The target is Carrier domain-containing protein: MPVRLRIIAAIKQIADEQKVKLPPLTDELTLHETGFDSLAFAILVARLEDDLGVDPFTLSEDVTFPNTIGDFIRAYENVPA

The starting nanobody, numbered sequentially along the chain: QVQLVESGGGLVQAGDSLTLSCAASGRTSRIPAIGWFRQHPGKEREFVASINWRGGSTYYADSVKGRFTISRDDVKNMVYLQMNSLKPEDTAVYYCAALLLNFGIGDSYWYLYWGQGTQVTVSS

In silico complex, binder last:
């Protein structure tokens, strides 16, 4: 399954658990607009580390800050193999 | 969980110096950065300075560059804010905060853990 689809599935799963009604998950949707708080994003990043084996946001020395869902997804897609 | 405790606030005269301390405890090994924010009366918290846990890179708001210095002591898990050449406009409650995710070092929304705040008052 493509990394993008796995990330979208994880977002929807956490939204269901947290009772957050998601807007359409377009690449232009900002992280603030998702309705997720910082704890929800921390849970998401932890689960994606378990699933994908990468963590671009916690201990990375390369600090490119995501603004949108597209930026968030691209951080995982751009991790060197 | 991470706990943060600020100390060192007080009343000073314009031109004075003051050092704030932030004691960090708990699971600090996965915290990308610790930062200082301040809140003026009736305003939202604003970014002051941060120091990356890894590599020790520092960042400053333009309003404090050259006057404030952030530093850390890894052995004691302490972060310090040295404030020199204080001005009345520096009067605020100062908060130590821990950045959980590298989503925006100057955006208070991404800081999950916060201290109680310490008052700094600079009289003219």
């Amino acid at each position: 399954m493509p990394v993008r689809l796995r990330i979208i599935a994880a977002i929807k799963q956490i939204a269901d658990e947290q009772k957050v009604k998601l807007p359409p998950l377009t690449d232009e949707l900002t992280l603030h607009e998702t309705g997720f708080d910082s704890l929800a994003f921390a849970i998401l990043v932890a689960r994606l580390e378990d699933d994908l084996g990468v963590d671009p946001f916690t201990l990375s020395e390369d600090v490119t800050f995501p603004n949108t869902i597209g930026d968030f997804i691209r951080a995982y897609e751009n991790v060197p193999a | 969980q991470v706990q943060l405790v600020e100390s060192g606030g007080g009343l000073v005269q314009a031109g004075d110096s003051l050092t704030l301390s932030c004691a960090a405890s708990g699971r600090t090994s996965r915290i990308p950065a610790i930062g200082w924010f301040r809140q003026h009366p009736g305003k939202e918290r604003e970014f002051v300075a941060s120091i990356n846990w890894r590599g020790g890179s520092t960042y400053y708001a333009d309003s404090v560059k050259g006057r404030f210095t952030i530093s850390r002591d890894d052995v004691k898990n302490m972060v310090y804010l040295q404030m020199n050449s204080l001005k009345p406009e520096d009067t605020a409650v100062y908060y130590c905060a821990a950045l959980l995710l590298n989503f925006g070092i100057g955006d208070s929304y991404w800081y999950l853990y916060w201290g109680q705040g310490t008052q700094v008052t600079v009289s003219s």

All structures and binding outcomes here are computational predictions, and none has been measured.

The first mutant combines G104M and Y109N in CDR3, and its affinity is estimated to be lower than that of the starting design, which remains the incumbent. Gly104 only grazes target Phe65, while Tyr109 rests against target His32 and Asp37 and hydrogen-bonds to the Phe36 backbone. Losing that ring or stiffening the loop could be responsible, but the mutant has no reliable pose to inspect.

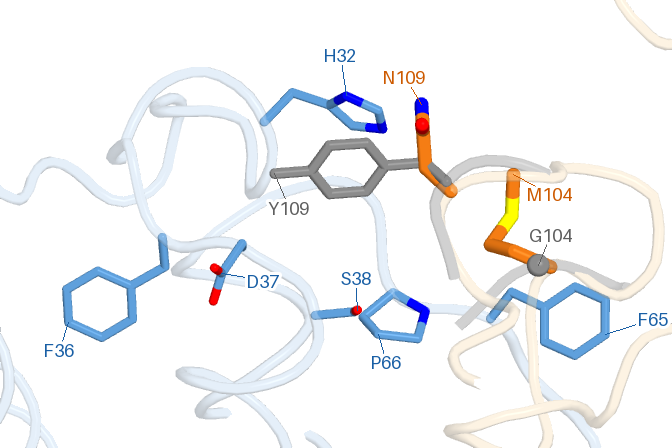
G104M and Y109N overlaid on the earlier pose near target His32, Phe36, Asp37 and Phe65, with old side chains gray, new ones orange and target residues blue. Throughout, dashed lines are the polar contacts of just the one model drawn; a bond that most other predictions lack is treated as absent in the text.

Introduced together into CDR3, L100Y and I105A are predicted to impair binding. Leu100 sits against target Ala42, and Ile105 against target Phe65. Tyrosine may crowd the helix and alanine may leave a gap, though the modelled complex is too uncertain to tell.

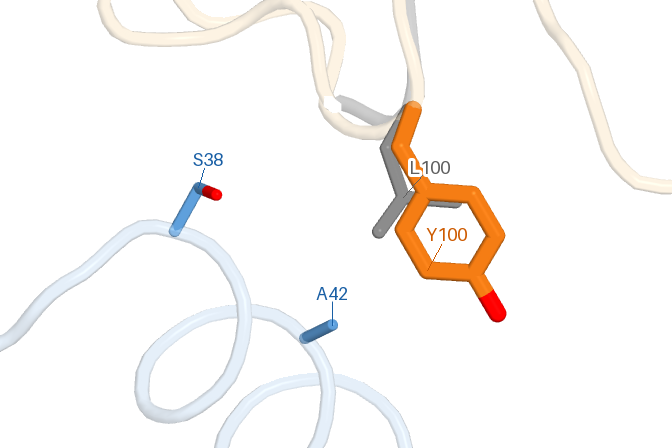
L100Y beside target Ser38 and Ala42.

With R30N in CDR1 and Y109N, predicted affinity decreases. The incumbent's Arg30 forms salt bridges with target Glu49 and Asp55, which a short, neutral asparagine cannot replace. The Tyr109 ring goes too, and no convincing pose emerges, so the blame cannot be divided.

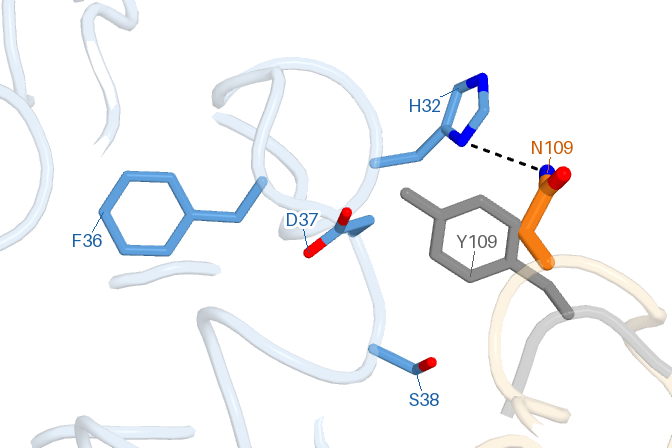
Y109N beside target His32, Phe36, Asp37 and Ser38.

The modelled complex bearing N102W and I105V is likely about as tight as the incumbent's, so neither is adopted. In CDR3, Asn102 hydrogen-bonds to the backbone of target Phe57 and Ser60 and leans on Phe57 and Phe65. Trp102 instead lies against target Val63 and Phe65, perhaps trading polar bonds for nonpolar burial. Val105 still reaches Phe65, while binder Phe103 loses target Phe72.

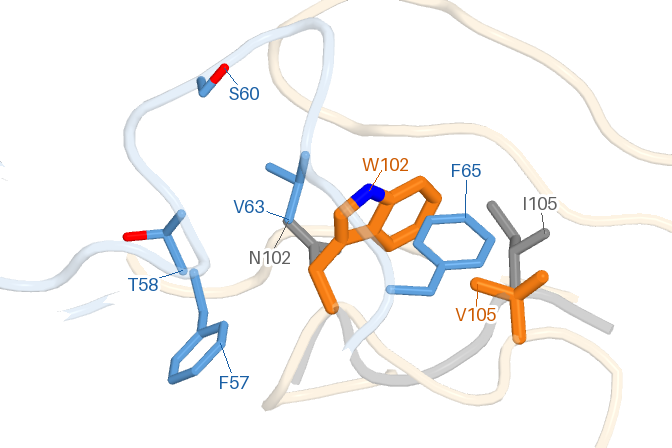
N102W and I105V near target Phe57, Ser60, Val63 and Phe65.

The mutant with R54F in CDR2 and F103I in CDR3 is predicted to bind worse than the incumbent. Arg54 hydrogen-bonds to the backbone of target Leu59, and Phe103 nestles among target Leu31, Phe41, Phe57, Pro66 and Phe72. Phenylalanine has no side-chain donor, and isoleucine may underfill that aromatic pocket, but without a dependable pose both explanations are inferences.

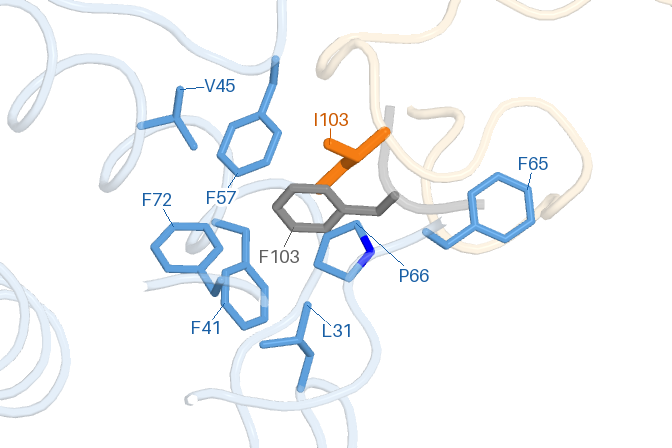
F103I among target Leu31, Phe41, Phe57, Pro66 and Phe72.

I105P alone is predicted to enhance affinity and becomes the incumbent. Proline touches target Phe65 just as isoleucine does, and the gains come elsewhere. Binder Tyr59 meets Phe65, Leu101 reaches target Ala42, and Trp110 adds a backbone hydrogen bond with target Ser38. Proline's restricted backbone may hold CDR3 in a shape that seats better.

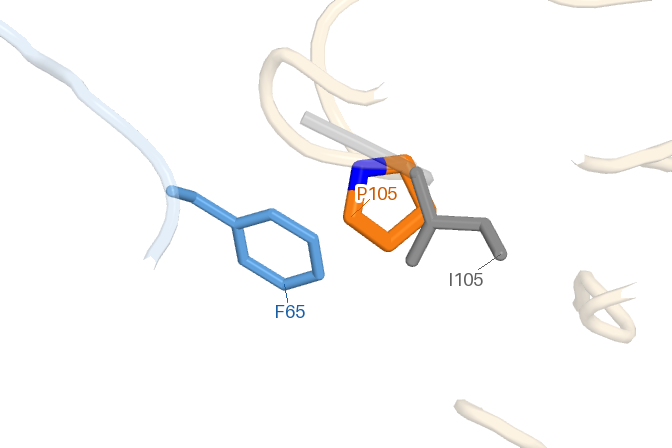
I105P beside target Phe65.

Pairing R54L with W110T gives an estimated affinity far below the incumbent's. Arg54 now lies along target Leu59 and Glu61 as well as making its hydrogen bond, and Trp110 in CDR3 covers target Leu31, His32, Ser38 and Phe41. The pair removes a charge and a broad ring, either of which could matter, and the mutant cannot be placed with confidence.

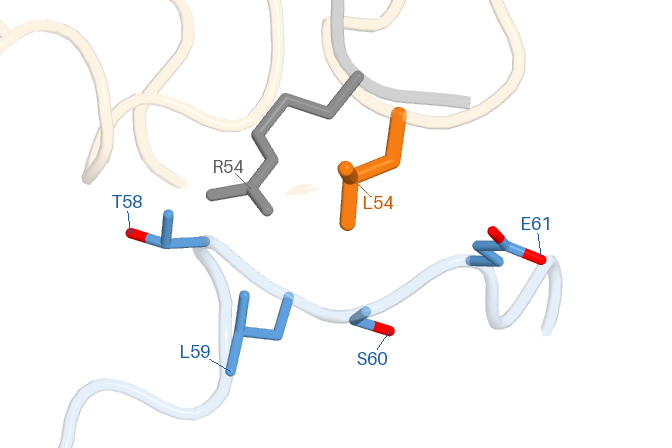
R54L near target Thr58, Leu59, Ser60 and Glu61.

On its own, D107N in CDR3 is predicted to impair binding severely. Asp107 hydrogen-bonds to target His32, whereas Asn107 holds no lasting contact. Binder Trp110 also loses His32, Leu101 loses target Phe57, and Arg30 loses its salt bridge to target Glu49. Because the two side chains are nearly the same size, the carboxylate itself seems important, plausibly as a stronger acceptor for histidine.

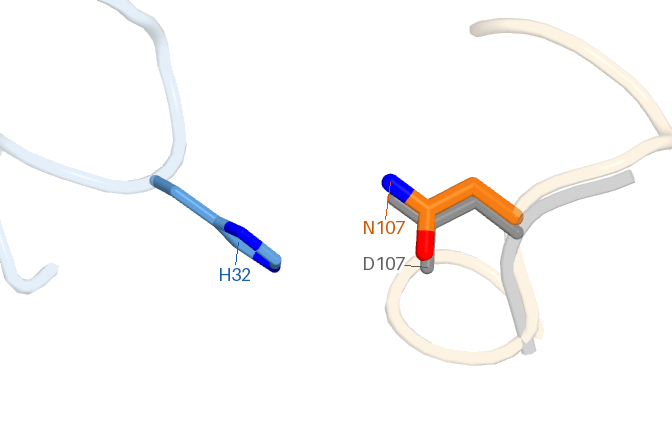
D107N beside target His32.

With N52R and S57R in CDR2, computed affinity increases, and both are carried forward. Neither original residue engages the target consistently. Arg52 reaches the backbone of target Ser60 and Glu61 with hydrogen bonds and lies against Glu61, while Arg57 has no stable partner in this model. Long, positive side chains should suit this acidic loop, though neither substitution is tested alone.

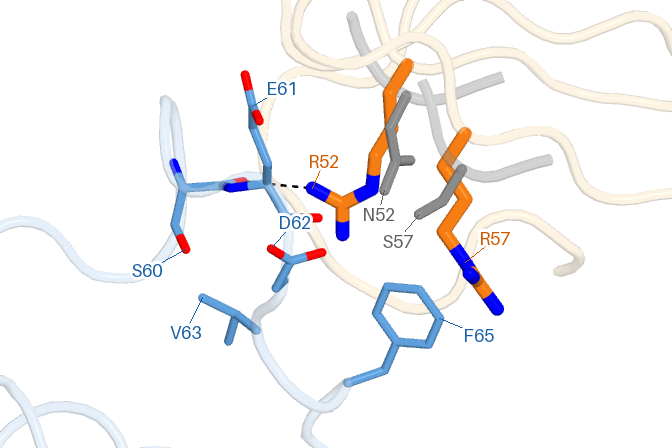
N52R and S57R near target Ser60, Glu61, Asp62 and Val63.

The modelled complex with G104S and L112A, both in CDR3, is likely tighter still, making this the incumbent. Ser104 only brushes target Phe65, as glycine does. Ala112 gives up leucine's contact with target Leu39 and just skims Ser38, while binder Leu100 picks up Leu39. The smaller residue may let the loop settle against the helix, but these contacts do not fully explain the gain.

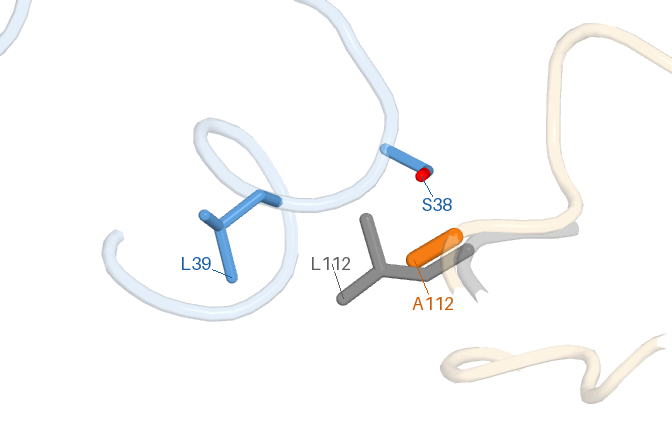
L112A beside target Ser38 and Leu39.

The mutant with W53L in CDR2 and N102G is expected to bind more weakly than the incumbent. Neither residue at position 53 makes a persistent contact. Gly102 keeps the main-chain hydrogen bond with target Phe57 but loses asparagine's packing on Phe57 and Phe65 and its bond to the Asp62 backbone. Binder Arg52 also lets go of target Glu61 and Asp62.

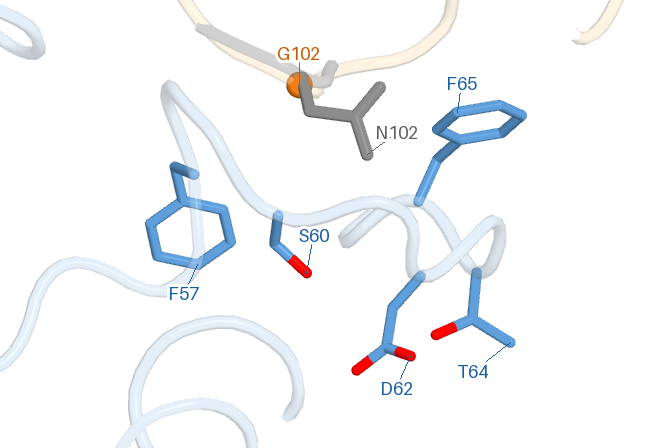
N102G near target Phe57, Ser60, Asp62 and Phe65.

D107Y with W110F is predicted to lower affinity sharply. Tyr107 loses the hydrogen bond to target His32, and Phe110 retains only Leu31 from tryptophan's patch. Binder Tyr109 stops packing against target Phe36 and Asp37, and Leu100 leaves Leu39, although Ser104 settles onto Phe65. This fits a need for Asp107, so the cost of the smaller ring alone is unknown.

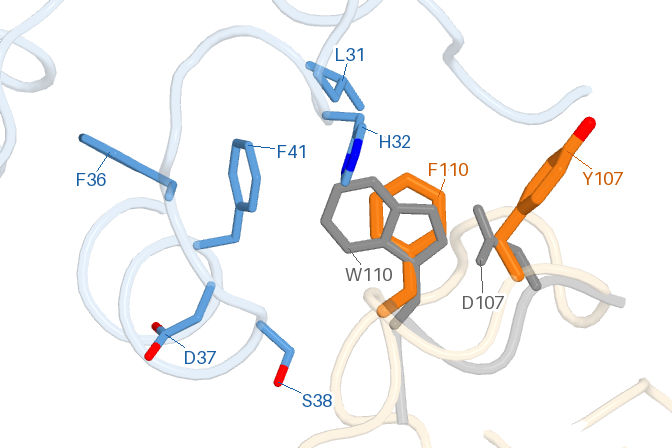
D107Y and W110F near target Leu31, His32, Ser38 and Phe41.

For N102G alone, estimated affinity is far lower than the incumbent's. Again the main-chain bond to target Phe57 survives, while the other contacts go, along with binder Arg52's hold on target Glu61 and Asp62. Given that tryptophan is tolerated alongside I105V, position 102 seems to need a side chain that reaches Phe65. The contacts do not explain why the drop is milder with W53L.

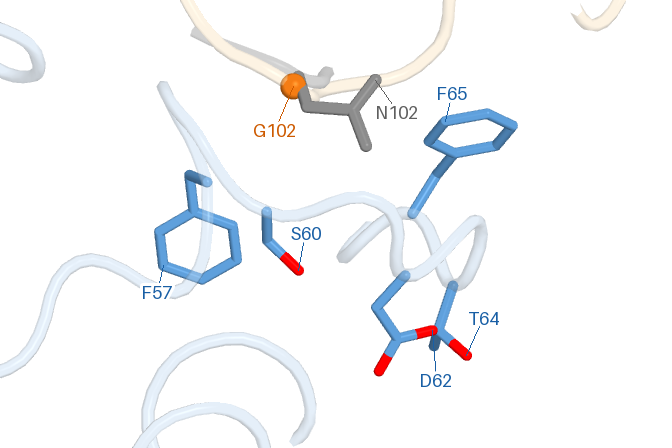
N102G with target Phe57, Ser60, Asp62 and Phe65.

Together, N102D and Y109P are expected to weaken binding greatly, and they yield no trustworthy pose. Aspartate lacks asparagine's side-chain donor and would put a negative charge near target Asp62. Proline removes the ring that rests on target His32, Phe36 and Asp37 and may distort CDR3. Either could account for the loss.

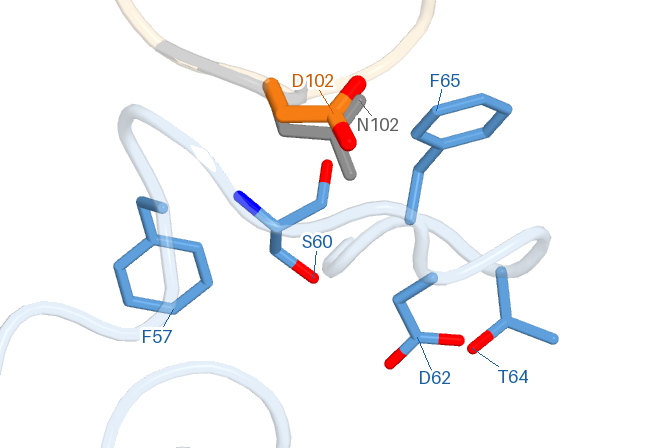
N102D overlaid on the earlier pose near target Phe57, Asp62 and Phe65.

With I34M in CDR1, predicted affinity is essentially maintained, and the incumbent stays. Neither side chain engages the target. Binder Asn102 switches its hydrogen bond from the Asp62 backbone to that of Ser60, Arg52 drops its bond to target Glu61, and Leu100 loses target Leu39, apparently at little net cost.

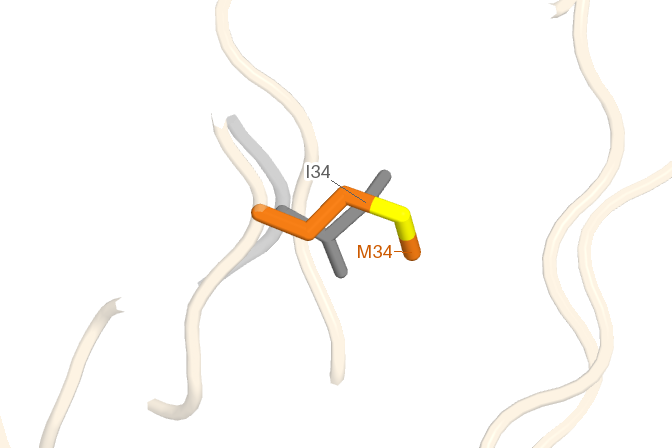
I34M, with no target residue close enough to be drawn.

The modelled complex bearing R30Y and P105L is likely much looser than the incumbent's. Tyr30 gives up arginine's salt bridges with target Glu49 and Asp55 and its contact with Thr58. Leu105 still meets target Phe65, but binder Tyr59 loses that residue, Arg57 loses its contact with target Val63, and Leu100 loses Leu39. New hydrogen bonds from binder Gly55 to Glu61 and Asn102 to Ser60 apparently cannot compensate. Lost charge and lost proline rigidity are both plausible causes.

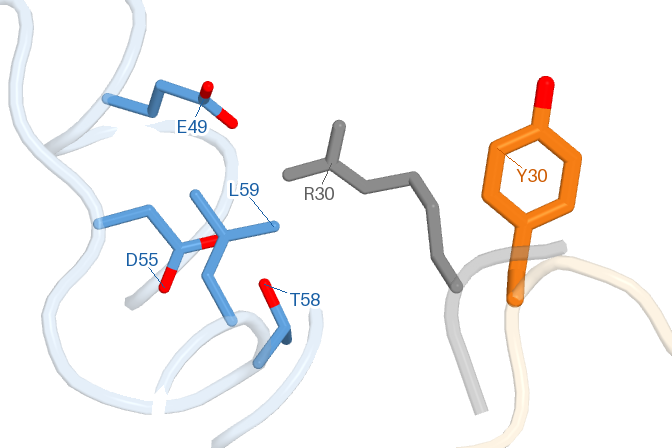
R30Y near target Glu49, Asp55, Thr58 and Leu59.

The best design carries N52R, S57R, G104S, I105P and L112A. Its modelled interface is confident, and it is predicted to bind far better than the starting nanobody.

Final sequence: QVQLVESGGGLVQAGDSLTLSCAASGRTSRIPAIGWFRQHPGKEREFVASIRWRGGRTYYADSVKGRFTISRDDVKNMVYLQMNSLKPEDTAVYYCAALLLNFSPGDSYWYAYWGQGTQVTVSS

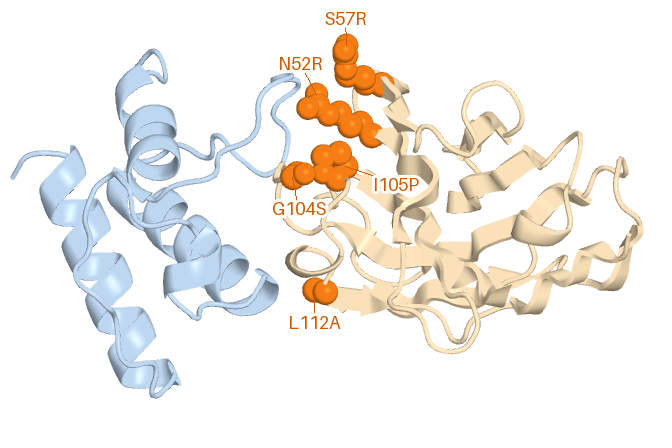
The final complex, with the target pale blue, the binder pale orange and side chains that differ from the start as orange spheres.

For this target, the predictions favor a hydrophobic CDR3 core with charged residues around it. Binder Phe103 fills the aromatic pocket, Leu100 and Leu101 cover the helix from target Leu39 to Val45, and the large rings of Tyr109 and Trp110 flank target His32. Proline is preferred at 105, against target Phe65, and Ser104 with Ala112 is favored as a pair. Around that core, the models favor Asp107 for target His32, Arg30 for target Glu49 and Asp55, and CDR2 arginines along the loop from Leu59 to Val63, with Asn102 bonding to the target backbone.

The clearest things to avoid are neutralizing Asp107 and stripping the side chain from position 102, since each is predicted to be very costly on its own. Replacing Arg30, Arg54, Leu100, Phe103, Tyr109 or Trp110 also looks risky, though that evidence comes only from paired substitutions.